# A nanobody against the C-terminal domain of an AMP-binding enzyme

The target was an AMP-binding enzyme C-terminal domain-containing protein from Mycobacteriaceae: MHPKVADVAVFGIPDPERGQQVRAAVETVDPSDATDEFAVELVEWLRNRLAHFKCPRRISFEDHLPRTDAGKLYKQSLVAKYGTATQ

The starting binder was a nanobody of 121 residues: QVQLVESGGGLVQAGGSLRLSCAASGRLNRIYAMGWFRQAPGKEREFVAVVYWSDGRTDYAHSVKGRFTISRDNAKNTVYLQMNSLKPEDTAVYYCAVLDYPRPREYEVYWGQGTQVTVSS

In silico complex, binder last:
């Protein structure tokens, strides 16, 4: 795990042209490290840690990833957040 | 969609030079950075160089600093990598990448298909 990364979630969202688009949501240990420059570093880090077909198209920072009390990712919350078109 | 078209790879003798190009086309919002990565057989993909789109600031891997120069043409959404004083250790598939910035804290990454660079001793 990268020293500045507290948590990462990799998940798919619907994509009209490809069926699914892989996305990564990253929670940093220190919120101040969630910078544009760190996003550039994460491109390499994620590419090297994930299987080719799991590599995300999109990367987002989250303050806290939505997990149940048992630690399980609440993926539908993330899919709802990022699957909606924005104006 | 966004497409990245890489060109300029090939076979070159040690000490020689090559110039890679990568043109981004399609629906881009705001390019944050474009850059180059490389992957030799049996190794992890590694950072080579990046140029930040707004101010032209550049950064390089230590192993290529002083030998490689990244540059850009903002009007064409194109990045170039001038590779001089090439070494056999530079042999790899070189990948172009674009980091697009549609909104705060959200980034889109697009990768090219790669272009082979082979440096013979």
């Amino acid at each position: 795990m990268h020293p500045k990364v507290a948590d990462v979630a990799v998940f798919g969202i619907p994509d009209p042209e490809r069926g699914q688009q892989v996305r990564a949501a990253v929670e940093t240990v220190d919120p101040s490290d969630a910078t544009d420059e760190f996003a550039v570093e994460l491109v390499e880090w994620l590419r090297n840690r994930l299987a080719h077909f799991k590599c995300p198209r999109r990367i987002s920072f989250e303050d806290h990833l939505p997990r149940t009390d048992a630690g399980k990712l609440y993926k539908q919350s993330l899919v709802a957040k990022y699957g909606t078109a924005t104006q | 969609q966004v497409q990245l078209v890489e060109s300029g790879g090939g076979l070159v003798q040690a000490g020689g030079s090559l110039r890679l190009s990568c043109a981004a086309s399609g629906r881009l919002n705001r390019i944050y950075a474009m850059g180059w990565f490389r992957q030799a057989p049996g190794k992890e993909r590694e950072f080579v160089a990046v140029v930040y789109w707004s101010d032209g600031r550049t950064d390089y891997a230590h192993s290529v600093k002083g030998r490689f120069t990244i540059s850009r043409d903002n009007a064409k959404n194109t990045v170039y990598l001038q590779m001089n004083s090439l070494k056999p250790e530079d042999t790899a598939v070189y990948y172009c990448a674009v980091l697009d910035y549609p909104r705060p804290r959200e980034y889109e990454v697009y990768w090219g298909q790669g272009t082979q660079v082979t440096v013979s001793s």

Residues are numbered sequentially along each chain, without an antibody numbering scheme. The site on the target combined a helix, running from acidic Asp36 and Glu37 past hydrophobic Ala39, Val40 and Val43, with a neighbouring stretch from Arg57 to Asp63 that was mostly strand. The binder laid its CDR3 loop along that strand, while CDR1, CDR2 and part of the framework faced the helix.

All structures and outcomes here came from comparing computed models, and none was measured. Each step altered the best design so far, called the incumbent.

## CDR3 along the strand

Step 1 combined E106Y and Y107M, which presumably made the binder inferior to the starting design. Binder Glu106 had formed a salt bridge with target Arg23. Binder Tyr107 had hydrogen-bonded to target Asp36, rested against Ala39 and Phe61, and paired its backbone with Ile59. The variant could not be placed reliably on the target, so there were no new contacts to inspect, and the start remained the incumbent.

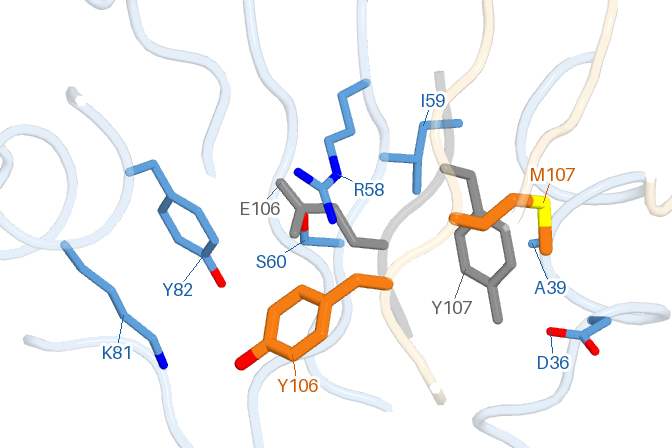
Y107M and E106Y near target Asp36, Ala39, Ile59 and Tyr82, with old side chains in gray, new ones in orange and target residues in blue. The close-ups each come from a single predicted structure, whose polar contacts are dashed; some don't hold up in repeat predictions, and the text doesn't count them.

Following R105K and Y107F in step 2, predicted binding was impaired, and the pair was dropped. Binder Arg105 had paired its backbone with target Phe61 and formed a salt bridge with Asp63. Both substitutions look mild, but lysine has less reach than arginine, and phenylalanine lacks tyrosine's hydrogen-bonding hydroxyl. Again no trustworthy complex emerged, and either change could have been responsible.

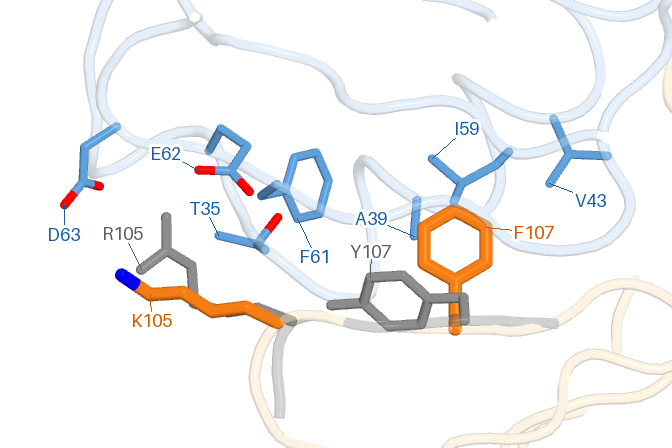
Y107F and R105K near target Ala39, Ile59, Phe61 and Asp63.

Step 3 was P102I, and modelled binding improved greatly. Binder Pro102 had made no lasting contact, whereas isoleucine lay against target Arg58, whose long side chain offers a nonpolar stem as well as a charge. Binder Glu106 also gained a salt bridge with Arg58, and Glu108 settled against target Arg57. Removing proline's backbone constraint may have helped the loop fit. This design became the incumbent.

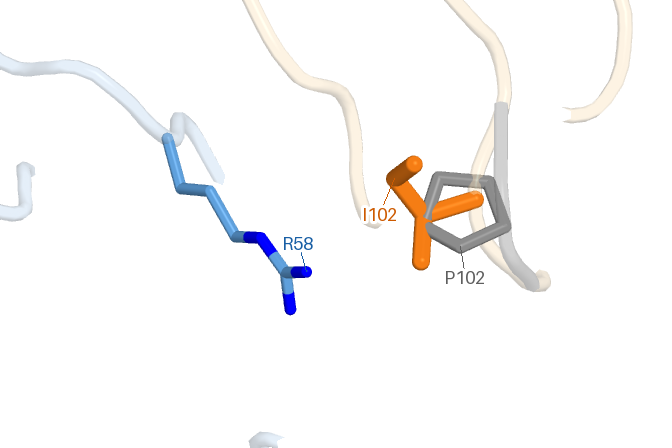
P102I beside target Arg58.

## The helix face and its borders

In step 4, Y52F with Y110S presumably left the binder inferior to the incumbent, and neither was kept. In CDR2, Tyr52 had grazed target Glu37 and Val40, and phenylalanine grazed only Val40. Binder Tyr110 had leaned on target Arg57, which the small serine hardly reached. Binder Glu108 gained a salt bridge with that arginine, but Val109 lost its backbone hydrogen bond to it, suggesting a loosened end of CDR3.

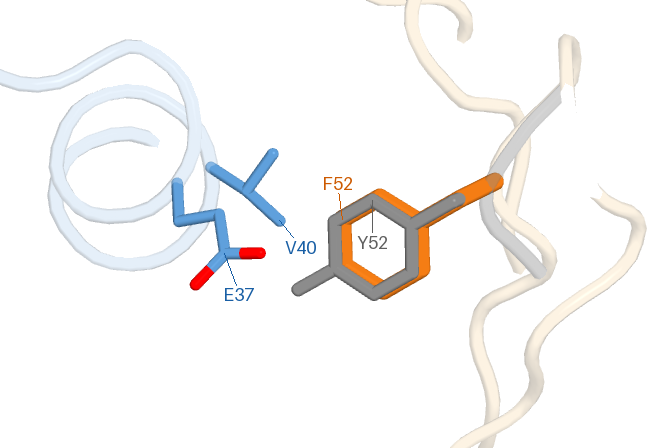
Y52F beside target Glu37 and Val40.

After Y52W and E106W in step 5, the complex showed severely impaired binding in the prediction. Binder Glu106 had been bridging target Arg23 and Arg58 while touching Ser60 and Tyr82. Tryptophan removed that charge and added bulk, and a second tryptophan enlarged binder position 52 beside the helix. Without a reliable model of the complex, the two effects could not be separated. The incumbent stayed.

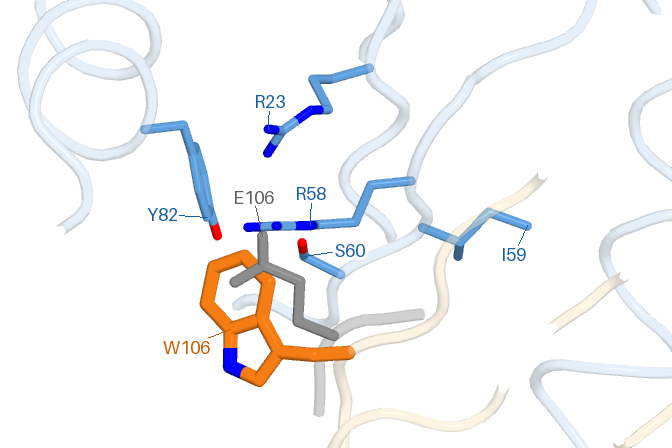
E106W among target Arg23, Arg58, Ser60 and Tyr82.

With L99F and Y107F in step 6, computed binding deteriorated sharply, and both were discarded. Binder Leu99 had sat on target Ala39 and Val40, and Tyr107 also touched Ala39. The pair put a larger ring at one position and took the hydroxyl from the other, and the binder no longer found a convincing position.

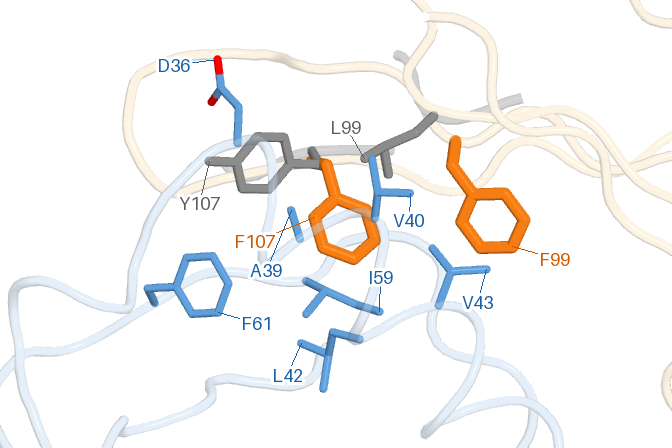
Y107F and L99F against target Asp36, Ala39, Val40, Val43 and Phe61.

Step 7 tried L99F alone, which was also predicted to make the binder far inferior to the incumbent. It too gave no dependable complex, so this change was enough to account for the previous result. Leucine probably fitted the helix surface at target Ala39 and Val40 in a way that a broad, rigid ring could not. Leu99 stayed.

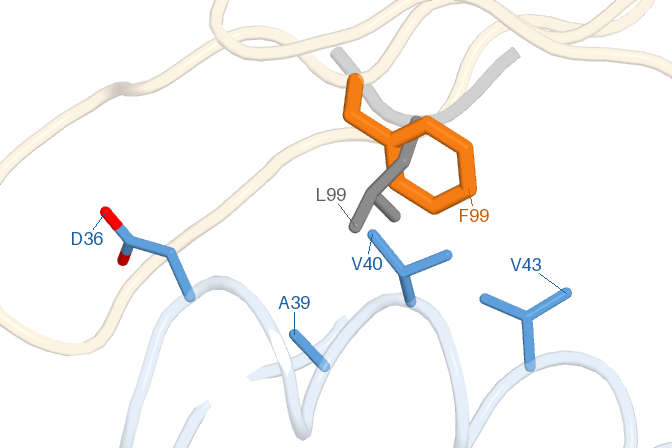
L99F facing target Asp36, Ala39, Val40 and Val43.

Following Y32V and Y101K in step 8, modelled binding improved. Binder Tyr101 had only brushed target Asp36, but lysine lay against it and formed a salt bridge. In CDR1, Val32 kept the old tyrosine's contact with Asp36 and gave up Val40, which binder Ala33 now touched. Binder Arg30 gained a salt bridge with Asp36 as well.

The framework contacts shifted too: binder Phe37 met target Arg47, while contacts with target Asn48 and a backbone hydrogen bond to target Glu44 disappeared. Positive charge around Asp36 is a plausible source of the gain, though neither change was tested alone. Both joined P102I in the new incumbent.

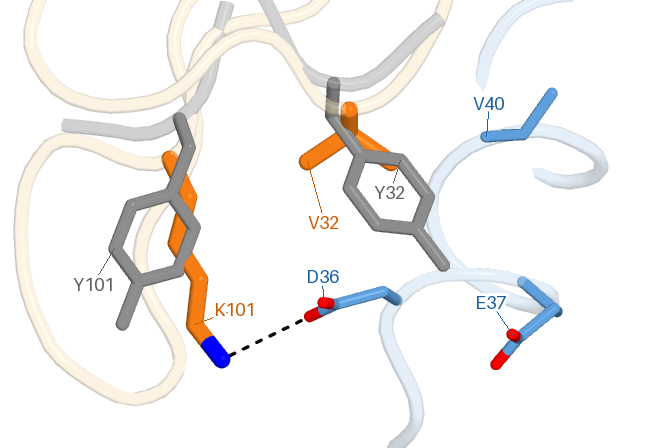
Y32V and Y101K near target Asp36, Glu37 and Val40.

## Around target Arg57 and Arg58

Step 9 paired I102Q with E108D, and predicted binding deteriorated. Polar glutamine lost the contact that binder Ile102 had made with target Arg58. Aspartate kept Glu108's salt bridges to target Arg57 and Arg58, but the shorter side chain no longer lay along Arg58. Binder Tyr110 gained a hydrogen bond to target Arg57, yet the pair was rejected, which suggests that close packing on Arg58 mattered alongside charge.

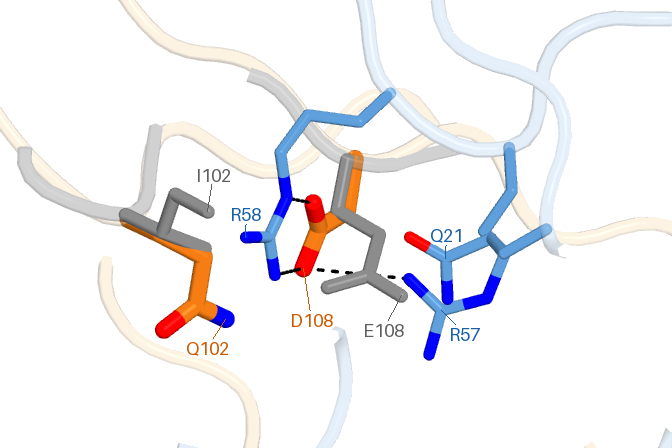
E108D and I102Q near target Gln21, Arg57 and Arg58.

In step 10, A33I and E108Y presumably made a weaker binder than the incumbent and were not carried forward. Isoleucine at binder position 33 touched target Val40, as alanine already had. Tyrosine at 108 lay against target Arg57 and Arg58 but could not reproduce glutamate's salt bridges. The lost charge pairing is a likely cost, although framework contacts along the helix were rearranged too.

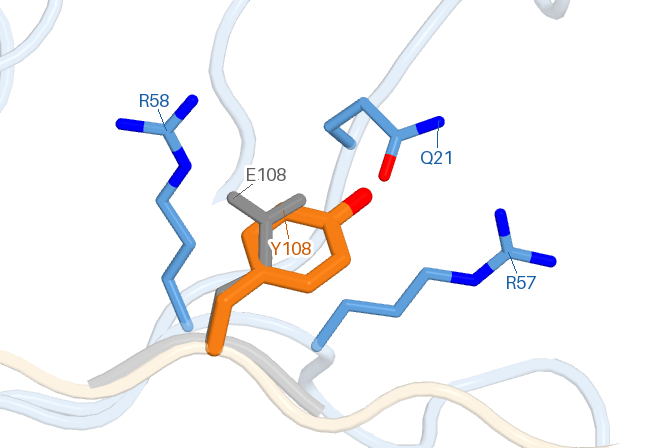
E108Y beside target Gln21, Arg57 and Arg58.

## CDR1 beside target Asp36

After R30K in step 11, computed binding was essentially unchanged. Binder Arg30 had formed a salt bridge with target Asp36, which lysine only just reached. That bridge therefore seemed to add little, perhaps because binder Lys101 already paired with the same aspartate. The incumbent kept its arginine.

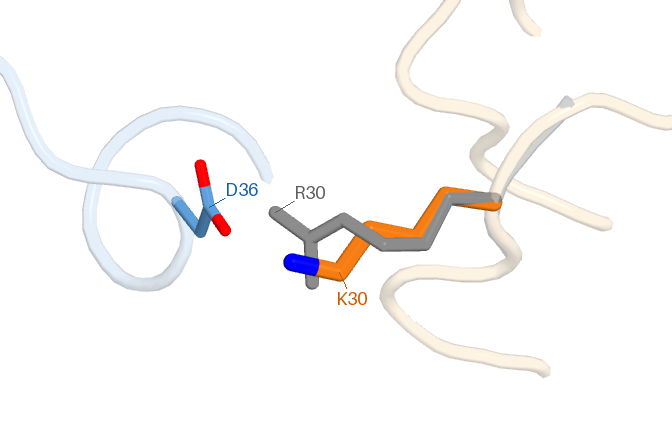
R30K beside target Asp36.

## CDR3 between strand and helix

Step 12 tested E106Y by itself, and modelled binding deteriorated. Tyrosine preserved binder Glu106's contacts with target Ser60 and Tyr82 and added a hydrogen bond to Tyr82, but it lost the salt bridge with Arg23. Even with a few gains elsewhere, the change was set aside. An acid appeared to suit this spot better than an aromatic ring, in keeping with steps 1 and 5.

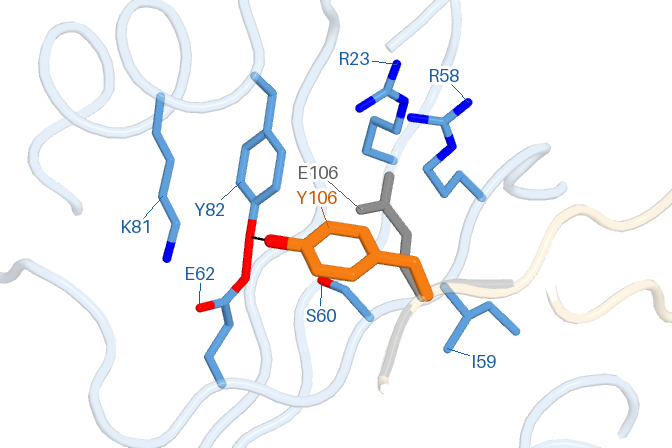
E106Y among target Arg23, Arg58, Ser60 and Tyr82.

R105G, in step 13, presumably made the binder inferior to the incumbent and was dropped. Glycine retained the backbone hydrogen bond with target Phe61, but binder Arg105's packing on Phe61 and its salt bridge with Asp63 were gone. Backbone pairing alone was apparently not all this position supplied, and glycine's flexibility may have added to the cost.

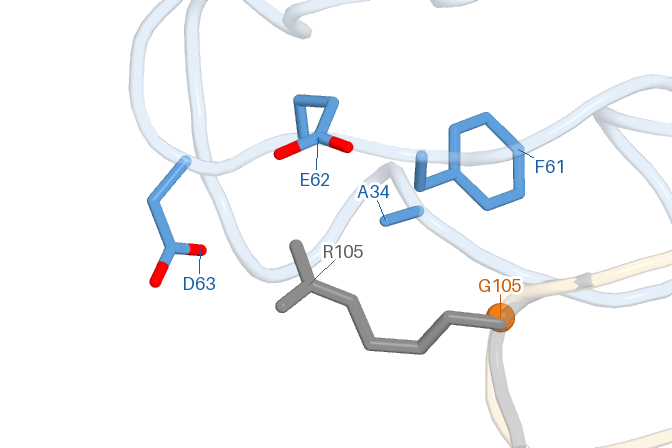
R105G near target Phe61, Glu62 and Asp63.

Following N29F and R103A in step 14, the complex showed impaired binding in the model, so the incumbent stood. Binder position 29 had no regular contact before or after. Binder Arg103 had sat close to the like charge of target Arg58, but it also rested on Ala85 and hydrogen-bonded to its backbone. Alanine removed the possible repulsion along with those contacts. They may have been worth more than the relief, though an indirect effect of N29F cannot be excluded.

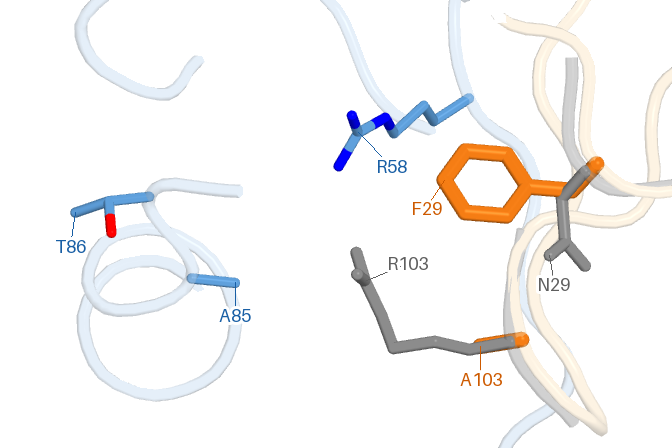
R103A and N29F, with target Arg58, Ala85 and Thr86.

With Y107G in step 15, predicted binding deteriorated drastically, and no credible complex formed. Binder Tyr107 had spanned both parts of the site, touching target Asp36 and Ala39 on the helix and Ile59 and Phe61 on the strand. Glycine removed the entire side chain. This lone change supported the idea that the tyrosine was an anchor, and it was retained.

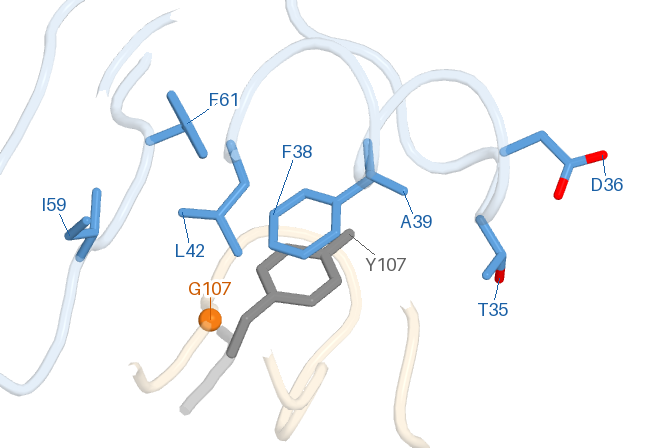
Y107G among target Asp36, Ala39, Ile59 and Phe61.

In step 16, R105P presumably left the binder inferior to the incumbent and was not adopted. Proline kept both the backbone hydrogen bond and the packing with target Phe61, but lost the salt bridge with Asp63. Binder Lys101 and Glu108 also lost packing on target Asp36 and Arg58, respectively. Since glycine and proline both gave up the Asp63 bridge, that charge pair is the simplest shared explanation.

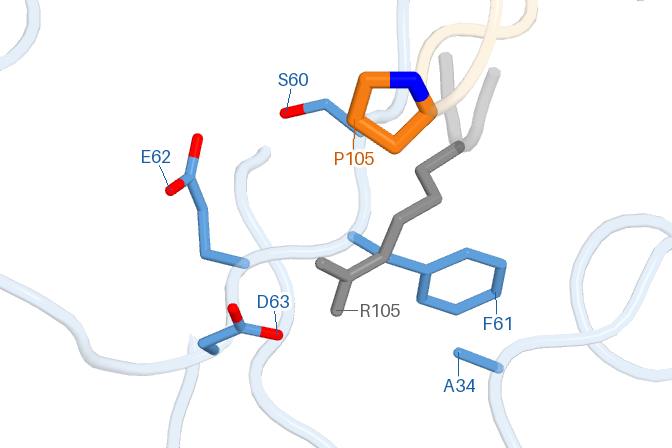
R105P near target Ser60, Phe61 and Asp63.

After L99N and E108L in step 17, computed binding was impaired, and the pair was discarded. Binder Leu99 had covered target Ala39, Val40 and Val43, whereas polar asparagine reached only Val40. Leucine at 108 lay against target Arg57 and Arg58 without their salt bridges, much as tyrosine had. Each change removed a chemical match, and their shares of the loss are unknown.

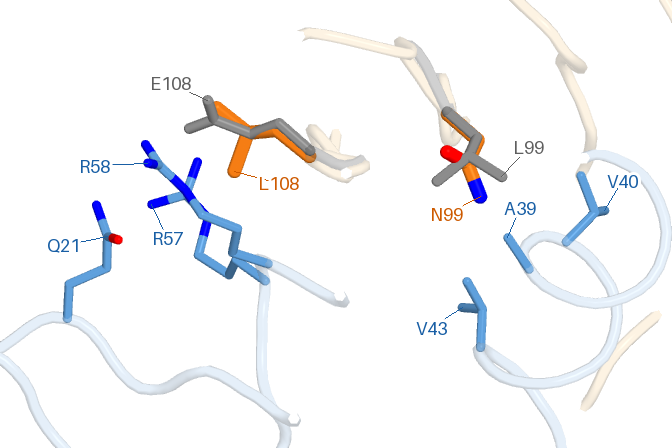
L99N and E108L near target Ala39, Val40, Val43, Arg57 and Arg58.

## The whole interface

The best design was the incumbent from step 8, carrying Y32V, Y101K and P102I: QVQLVESGGGLVQAGGSLRLSCAASGRLNRIVAMGWFRQAPGKEREFVAVVYWSDGRTDYAHSVKGRFTISRDNAKNTVYLQMNSLKPEDTAVYYCAVLDKIRPREYEVYWGQGTQVTVSS

It was predicted to bind far better than the start, with moderate confidence in the modelled interface.

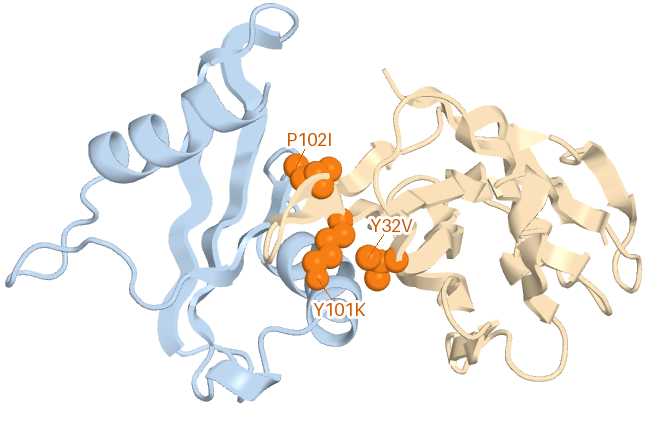
The final complex, with the target in pale blue, the binder in pale orange and side chains that differ from the start as orange spheres.

The predictions favored a CDR3 that paired its backbone with target Arg57, Ile59 and Phe61 while holding the adjacent helix. Binder Tyr107 linked the two surfaces, and no variant that replaced it gave a reliable complex. Position 99 suited a medium-sized aliphatic side chain, leucine, on target Ala39, Val40 and Val43. At 102, isoleucine against target Arg58 brought the largest gain.

Around that core, the models favored complementary charges: binder Glu106 for target Arg23, Glu108 for target Arg57 and Arg58, and Arg105 for target Asp63. Lys101 for target Asp36 was favored together with the smaller Val32, while position 30 accepted arginine or lysine.

The predictions argued against phenylalanine at binder position 99, removing the ring at 107, and trading the charges at 105 or 106 for neutral side chains. Paired changes also cautioned against polar residues at 99 or 102 and a shorter or uncharged residue at 108.